# Nanobody contacts on a Pseudomonas aeruginosa DUF4946 protein

A lone tyrosine is the only aromatic residue in this site on the DUF4946 domain-containing protein of Pseudomonas aeruginosa. The surrounding helices and strands mix aliphatic side chains with polar and charged ones.

Target sequence: RASEASDVEQLGSRQLATKLGPGGEKEASIELLSLKMMEEESVEIDGQFQSVFDVVQSGYRKAGLGSRCTTPIRSNLGGLASLETHCRISQGNEVLLTQIVAMALGQRAMYSLVYTASPANSVVYRQSYLRTRASLVLR

Starting nanobody: QVQLVESGGGLVRTGGSLRLSCAASGSNFEIFLVKWYRQAPGLQREWIATIFIFGRTKYASSVEGRFTGSRENEETVYLYLNNLEPEDTAVYYCEVYLGIFLFHYWGQGTQVTVSS

Here is the predicted structure of the unmutated complex.
């Protein structure tokens, strides 16, 4: 079952970059979550990715939103092997936002890098997401 | 502990206006989206507005053109209620989804009363 926001914040850290338009309106965000993992836990990336993905999908459904995501592909996040999916979030026939979710397991933390954008701005800031994904140094 | 507080309700004459606010505290996650509902005595809870992270807003037909939602900052959303009618009398609730994991919270409600 999904943890409350306060529980997640006690287990790790969060960094956010906000992309603003000419009038100061938020157009996209890039967010890194780091969640501490216990050394004795046996965790594999495919299972962990699926668990997190299911929680997020349940959240969208509770909000009355649809979500369609690509089959996860293998990629690299900050030097770690990662899984990455691309999602479109909609209400009825209207796509409201897009997300790219990348997740990797380090030695003592789970990392998630999330790019969220309005549909009109999805391509505009994608290179910034890609540069962030490549430039991070994660353990 | 996340705490969600609605405020801004009160008593107002027909034709008047109020500004409701929905504020989340106790978390560093930003509001991803907010849904506003209202419930009059003896009636089912009615969805009236949704405010999304990037400023997109949607309204129920019963309030479109009179109510306007806006995002104040990462933790606070407003709902402006204009041209109020006695039929708008209800307890108004916000339902908040926080962060990319969409952690889900309800507020306690704020009473709006519109007199003739």
């Amino acid at each position: 079952r999904a943890s409350e926001a306060s529980d997640v914040e006690q287990l790790g850290s969060r960094q956010l970059a906000t992309k603003l338009g000419p009038g100061g309106e938020k157009e996209a965000s890039i967010e890194l979550l780091s969640l501490k993992m216990m050394e004795e836990e046996s965790v594999e990336i495919d299972g962990q990715f699926q668990s997190v993905f299911d929680v997020v999908q349940s959240g969208y459904r509770k909000a009355g939103l649809g979500s369609r995501c690509t089959t996860p592909i293998r990629s690299n996040l900050g030097g770690l092997a990662s899984l990455e999916t691309h999602c479109r979030i909609s209400q009825g026939n209207e796509v409201l936002l897009t997300q790219i979710v990348a997740m990797a397991l380090g030695q003592r933390a789970m990392y998630s890098l999330v790019y969220t954008a309005s549909p009109a701005n999805s391509v505009v800031y994608r290179q910034s997401y890609l540069r962030t994904r490549a430039s991070l140094v994660l353990r | 502990q996340v705490q969600l507080v609605e405020s801004g309700g009160g008593l107002v004459r027909t034709g008047g206006s109020l500004r409701l606010s929905c504020a989340a505290s106790g978390s560093n996650f930003e509001i991803f989206l907010v849904k506003w509902y209202r419930q009059a005595p003896g009636l089912q809870r009615e969805w009236i507005a949704t405010i999304f992270i990037f400023g997109r807003t949607k309204y129920a037909s019963s309030v479109e053109g009179r109510f306007t939602g806006s995002r104040e900052n990462e933790e606070t959303v407003y709902l402006y209620l204009n041209n109020l009618e006695p039929e708008d009398t209800a307890v108004y609730y916000c339902e908040v989804y926080l962060g990319i994991f969409l952690f889900h919270y309800w507020g306690q409600g704020t009473q709006v009363t519109v007199s003739s």

All structures here are computed, and each outcome comes from scoring the modelled interface rather than from an experiment. Residues are numbered sequentially along each chain, not by an antibody scheme. Each trial mutates the parent, the best design so far.

## CDR1 and CDR2 against the target's surface

Trial 1, S27N/K58S, changes binder Ser27, which hydrogen-bonds to target Glu9, and Lys58, which hydrogen-bonds to target Gln91 and forms a salt bridge with Glu94. Predicted affinity falls. Asn27 finds no steady partner and Ser58 only grazes Gln91, so the lost polar links are the likely cost.

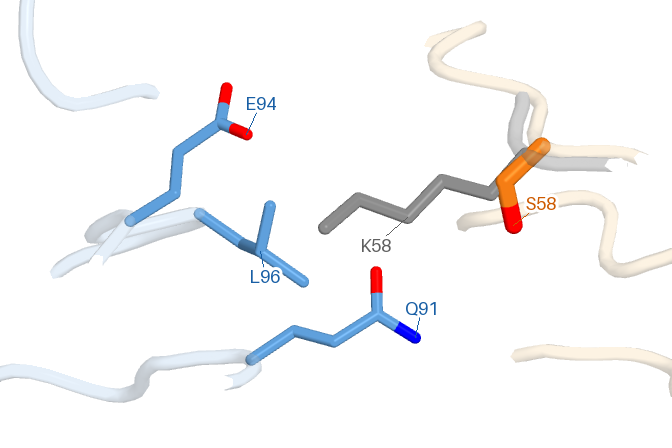
K58S beside target Gln91, Glu94 and Leu96, with the old side chain gray, the new one orange and target residues blue. Here and below, any dashes link polar atoms that lie close in one sampled model; some don't hold up in repeat predictions, and the text doesn't count them.

In trial 2, F52Y/F54Y/L102G, binder Phe52 starts on target Leu65 and Leu96, Phe54 on a broad target patch including Ala28, Leu97 and Thr116, and CDR3's Leu102 on target Gly59 and Tyr60. Predicted affinity decreases sharply. The nanobody cannot be placed reliably, so any cost of burying hydroxyls or removing the leucine is conjecture.

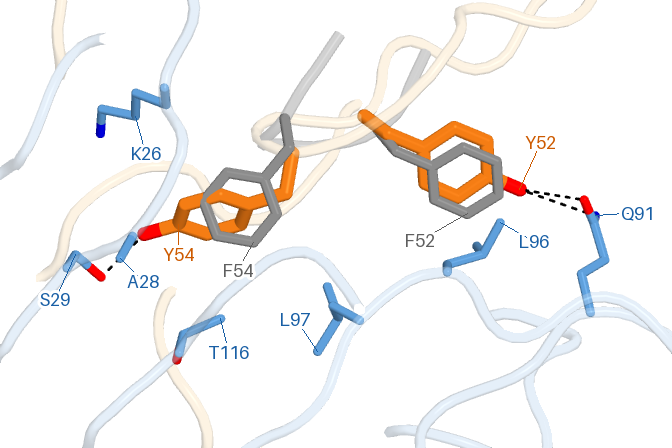
F52Y/F54Y near target Lys26, Ala28, Leu96 and Leu97.

## CDR3 and its neighbors along the helices

Trial 3 is N28I/V34A/I100F. In CDR1, Asn28 makes backbone hydrogen bonds with target Glu9 and Arg14 and Val34 has no steady contact, while CDR3's Ile100 touches target Leu33 and Val114. Predicted affinity rises, and all three mutations carry forward. Ile28 keeps the Arg14 bond, and Phe100 additionally reaches target Val52, Val56 and Val101. The ring plausibly fills this hydrophobic pocket between helix and strands better, though its share is not isolated.

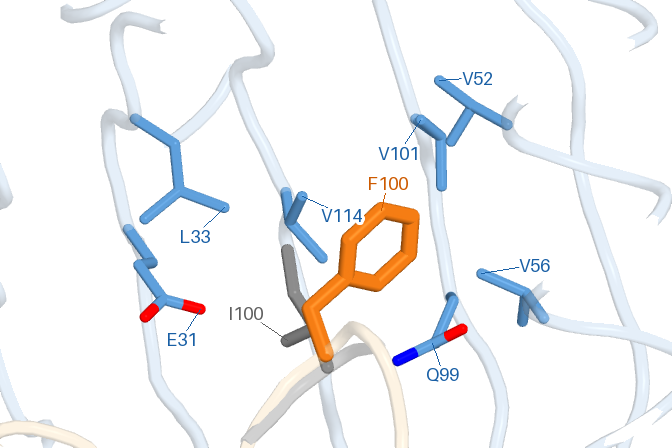
I100F among target Leu33, Val52, Val56, Val101 and Val114.

Trial 4, Y97F/F103W, alters binder Tyr97, which lies on target Lys62 and Ala63 and hydrogen-bonds to the Lys62 backbone, and Phe103, which rests on target Val8. The variant is superior by the score and becomes the parent. Both new rings keep the same packing partners. The hydroxyl's bond seems dispensable, but the contacts do not explain the gain.

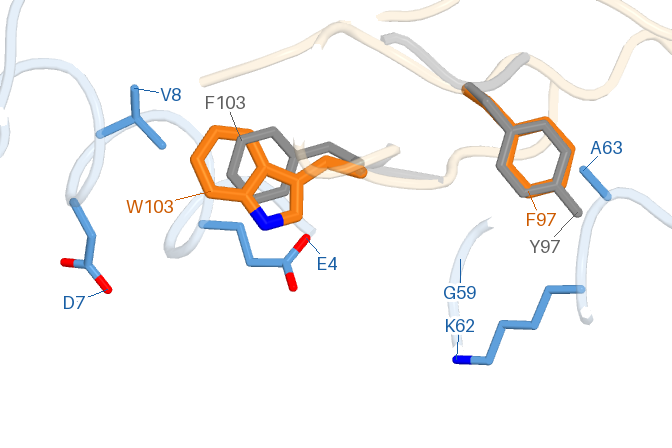
Y97F/F103W near target Val8, Lys62 and Ala63.

Trial 5, F97M/Y105R, replaces binder Phe97, on target Lys62 and Ala63, and Tyr105, which has no steady contact. Predicted affinity falls steeply. Met97 touches the same pair and Arg105 finds no partner, while binder Leu33 leaves target Ala63. A rigid ring may support this region better than a flexible chain, but the size of the loss is unexplained.

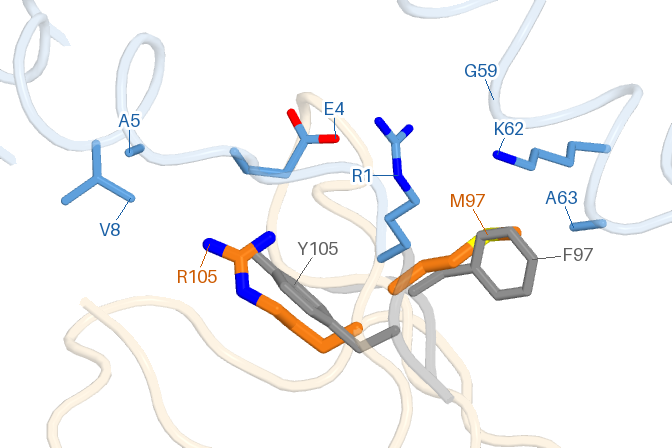
F97M/Y105R with target Ala5, Val8, Lys62 and Ala63.

Trial 6 combines I28N/I53D/W103F. Binder Ile28 touches target Ser13 and Arg14, Ile53 in CDR2 touches target Leu97, and Trp103 touches target Val8. The result is inferior by the score. Asn28 returns to Glu9 and Phe103 stays on Val8, while Asp53 trades Leu97 for a salt bridge with target Lys26. That bridge may not repay desolvating the charge, although either reversion could also contribute.

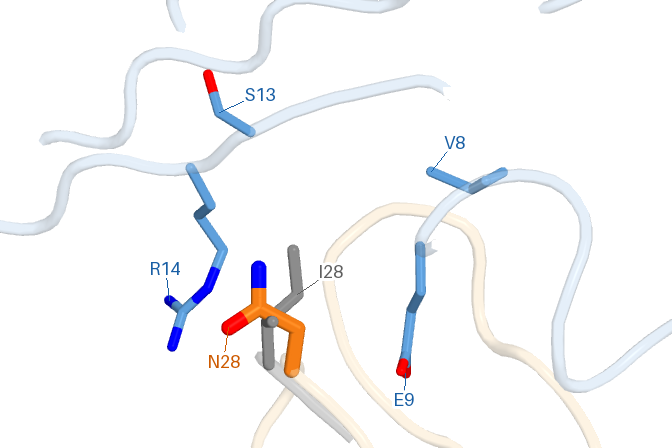
I28N beside target Glu9, Ser13 and Arg14.

## The strand face and the hydrophobic pocket

Trial 7, F52G/F54S, removes the CDR2 rings that cover target Leu65, Leu96, Leu97 and nearby strand residues. There is a large decrease in predicted affinity. No dependable pose emerges, perhaps because glycine and serine offer too little nonpolar surface to seat the loop.

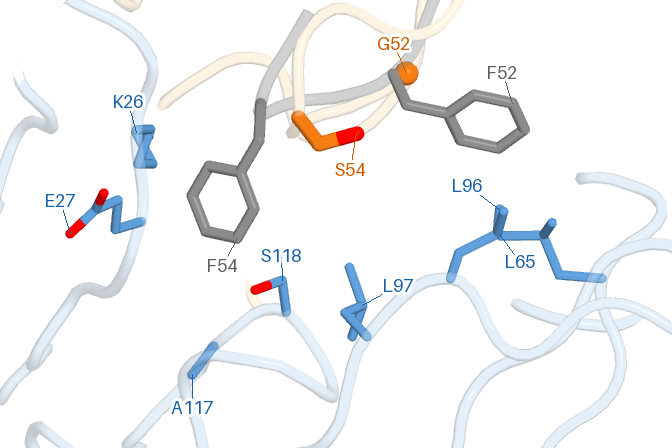
F52G/F54S near target Lys26, Leu65, Leu96 and Leu97.

Trial 8, K35P/F100A, changes binder Lys35, hydrogen-bonded to the backbone of target Ala63, and Phe100 in the pocket. Predicted affinity falls far below the parent's. Pro35 touches Ala63 without the bond. Ala100 gains a backbone hydrogen bond to target Glu31 but retains only Val114 of its pocket partners. The emptied pocket and proline's backbone constraint are both plausible causes.

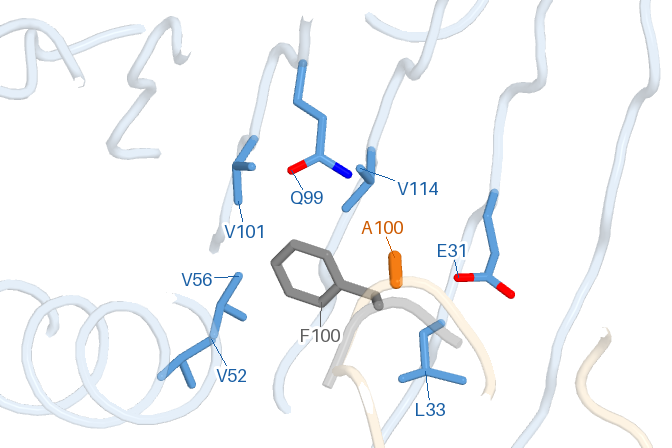
F100A among target Glu31, Leu33, Val56 and Val114.

In trial 9, F32V/I53A, binder Phe32 starts against target Tyr60 and Leu97, with Ile53 also on Leu97. Predicted affinity decreases. Both replacements merely brush Leu97, suggesting that they are too short to cover it.

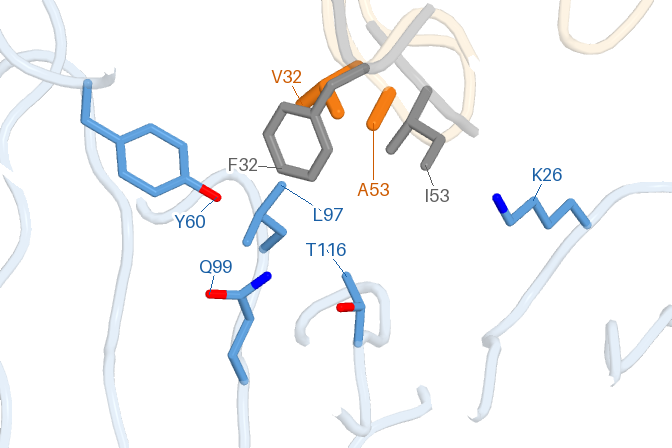
F32V/I53A beside target Tyr60, Leu97 and Thr116.

Trial 10, F32S/F52W/F54W, changes that same Phe32 along with the CDR2 rings on the target's leucines. The variant is far inferior by the score. Ser32 has no steady contact, and although both tryptophans pack broadly, binder Arg56 and Lys58 lose their salt bridges to target Glu94. The extra bulk may displace CDR2 while serine leaves a gap at target Tyr60.

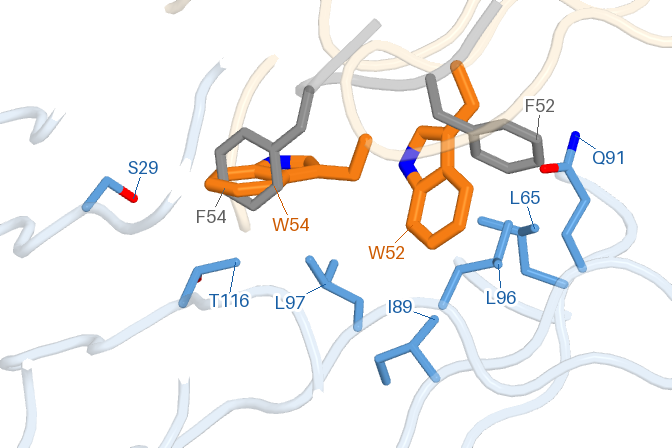
F52W/F54W against target Ser29, Leu65, Ile89, Leu96 and Leu97.

Trial 11, F54E/F100R, puts charges in place of binder Phe54 on the strand face and Phe100 in the pocket. Predicted affinity falls sharply. The model gives no trustworthy placement, so a penalty for burying either charge is only an inference.

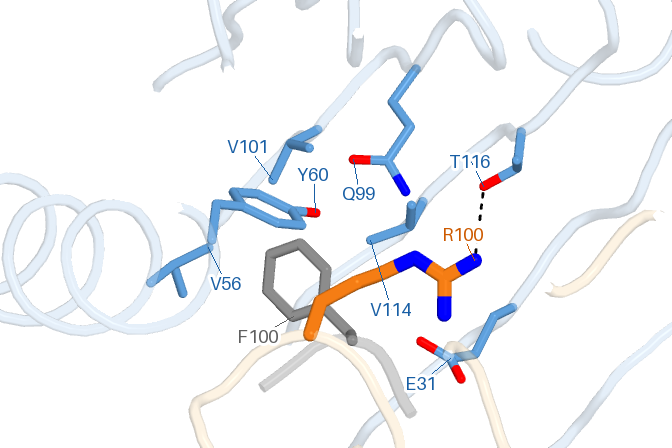
F100R near target Glu31, Val56, Tyr60 and Val114.

## The N-terminal helix and flanking contacts

Trial 12, R56I/W103L, changes binder Arg56, salt-bridged to target Glu94, and Trp103, on target Val8. Predicted affinity increases, and both mutations join the parent. Ile56 lies against target Leu96 and Leu97, and Leu103 meets target Ala5 and Glu9. Covering the leucines may be worth more than the bridge, since binder Lys58 still pairs with Glu94, but either mutation could drive the gain.

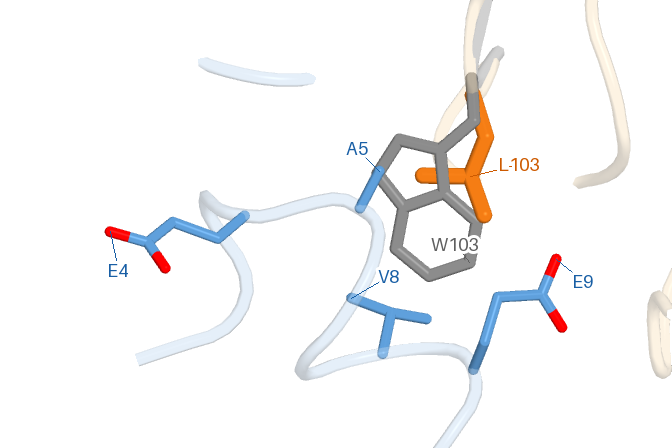
W103L beside target Ala5, Val8 and Glu9.

Trial 13, F100R/F101Y, alters the binder's pocket residue Phe100 and its neighbor Phe101, which touches target Val8 and Val52. Predicted affinity is essentially unchanged, and the parent stays. Arg100 contacts target Leu33, Val56 and Val101, while Tyr101 keeps the old partners and adds Leu33. Arginine's long aliphatic stem may stand in for the ring. This casts suspicion on F54E in trial 11, though the backgrounds differ.

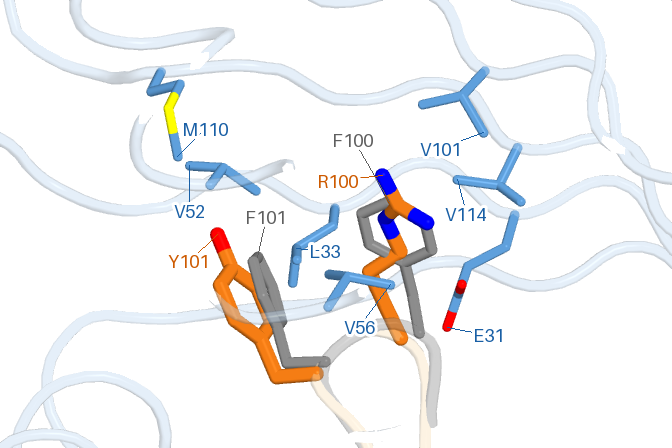
F100R/F101Y among target Leu33, Val52, Val56 and Val101.

In trial 14, K35Q/F101M, binder Lys35 starts bonded to the target Ala63 backbone and Phe101 on target Val8 and Val52. A steep fall in predicted affinity follows. Gln35 preserves the bond, but Met101 moves to target Val56, Gly59 and Tyr60, and binder Phe100 loses Val52. The ring at 101 may help organize CDR3, though the lysine's charge could matter too.

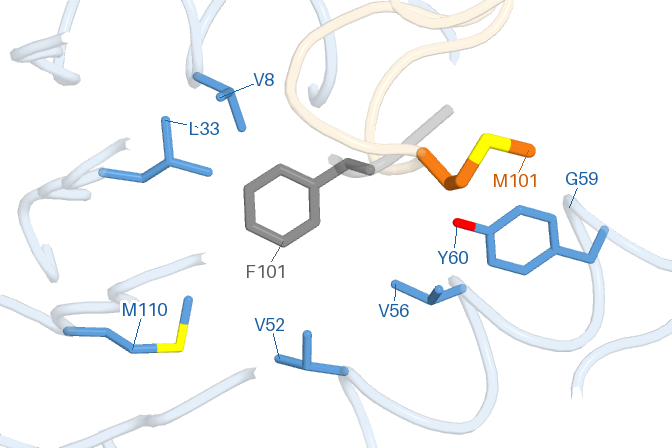
F101M near target Val8, Val52, Val56 and Tyr60.

Trial 15, F101Q/Y105H, changes the same Phe101 and binder Tyr105, which just grazes target Ala5. Predicted affinity decreases. Gln101 hydrogen-bonds to target Glu31 and touches Leu33, His105 has no steady partner, and several contacts with target Glu9 disappear. The new bond probably does not replace aromatic packing on the valines.

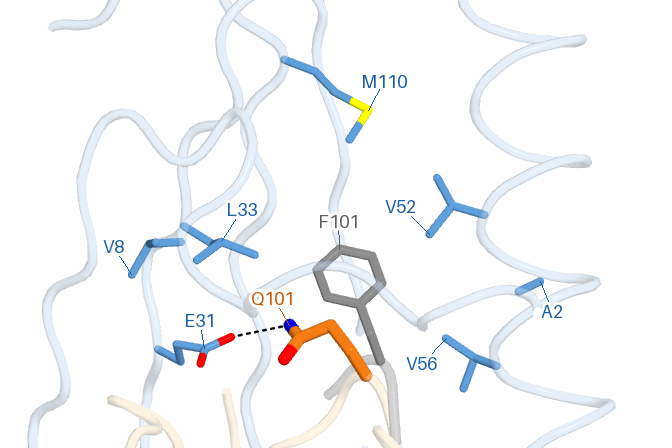
F101Q beside target Val8, Glu31, Leu33 and Val52.

Trial 16, F29Y/K35D, concerns CDR1, where Phe29 sits among target Val8, Arg14 and Leu33 and Lys35 bonds to target Ala63. By the score, the variant is markedly inferior. The pose shifts: Tyr29 hydrogen-bonds to the backbone of target Ser34, Asp35 scarcely reaches Ala63, and contacts with target Glu9 are lost. Aspartate cannot donate lysine's hydrogen bond, and the added hydroxyl may pull the loop aside.

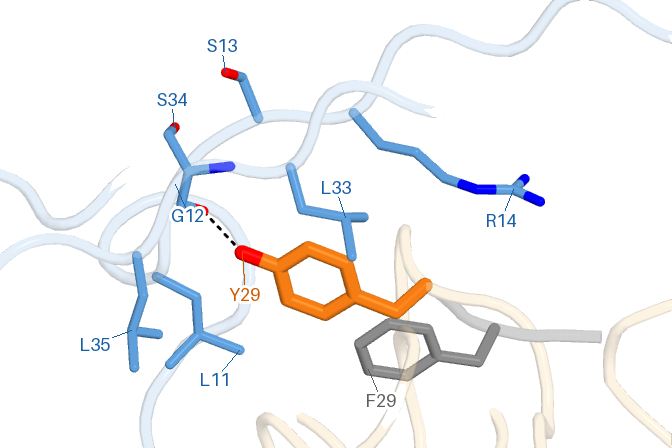
F29Y near target Leu11, Arg14, Leu33 and Ser34.

Trial 17, F29I/F97I, replaces that same Phe29 and the binder ring on target Lys62 and Ala63. Predicted affinity decreases greatly. No reliable pose is available to explain it, though branched side chains may fit poorly where flat rings lay.

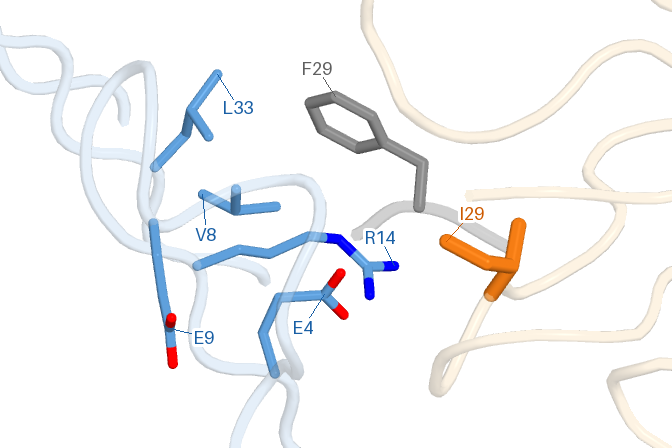
F29I beside target Val8, Glu9, Arg14 and Leu33.

## The whole interface

The best design comes from trial 12 and differs from the start by N28I/V34A/R56I/Y97F/I100F/F103L. It is far superior to the start by the score, and its interface is modelled with confidence.

Final sequence: QVQLVESGGGLVRTGGSLRLSCAASGSIFEIFLAKWYRQAPGLQREWIATIFIFGITKYASSVEGRFTGSRENEETVYLYLNNLEPEDTAVYYCEVFLGFFLLHYWGQGTQVTVSS

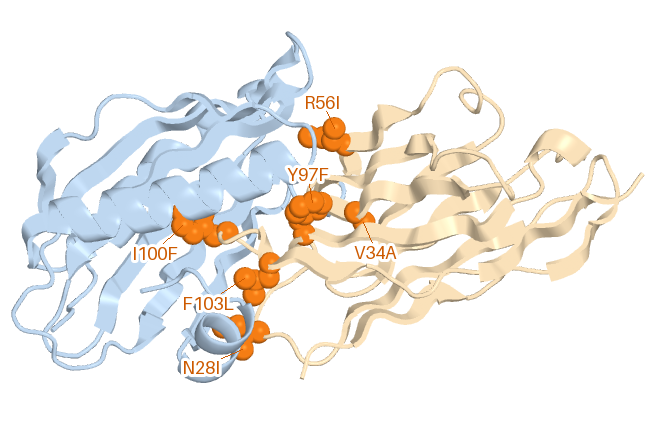
The final complex, with the target pale blue, the binder pale orange and side chains that differ from the start as orange spheres.

The predictions favor broad nonpolar coverage with a few polar anchors, although every trial changes several positions at once. On the binder, they favor phenylalanine at 29 near the target's N-terminal helix, at 32 against target Tyr60, at 52 and 54 over the leucine patch and adjoining strands, and at 97 on target Lys62 and Ala63. Binder position 100 suits a large side chain that reaches into the pocket, with arginine tolerated alongside Tyr101, and position 101 suits an aromatic ring. Aliphatic residues serve well at 28, 53, 56, 102 and 103.

The favored polar anchors join binder Ser27 to target Glu9, Lys35 to the target Ala63 backbone, and Lys58 to target Glu94. The predictions argue against combinations that break these links, shrink the CDR1 or CDR2 rings, swap the CDR2 pair for tyrosine or tryptophan, or put acidic side chains at binder positions 35, 53 or 54.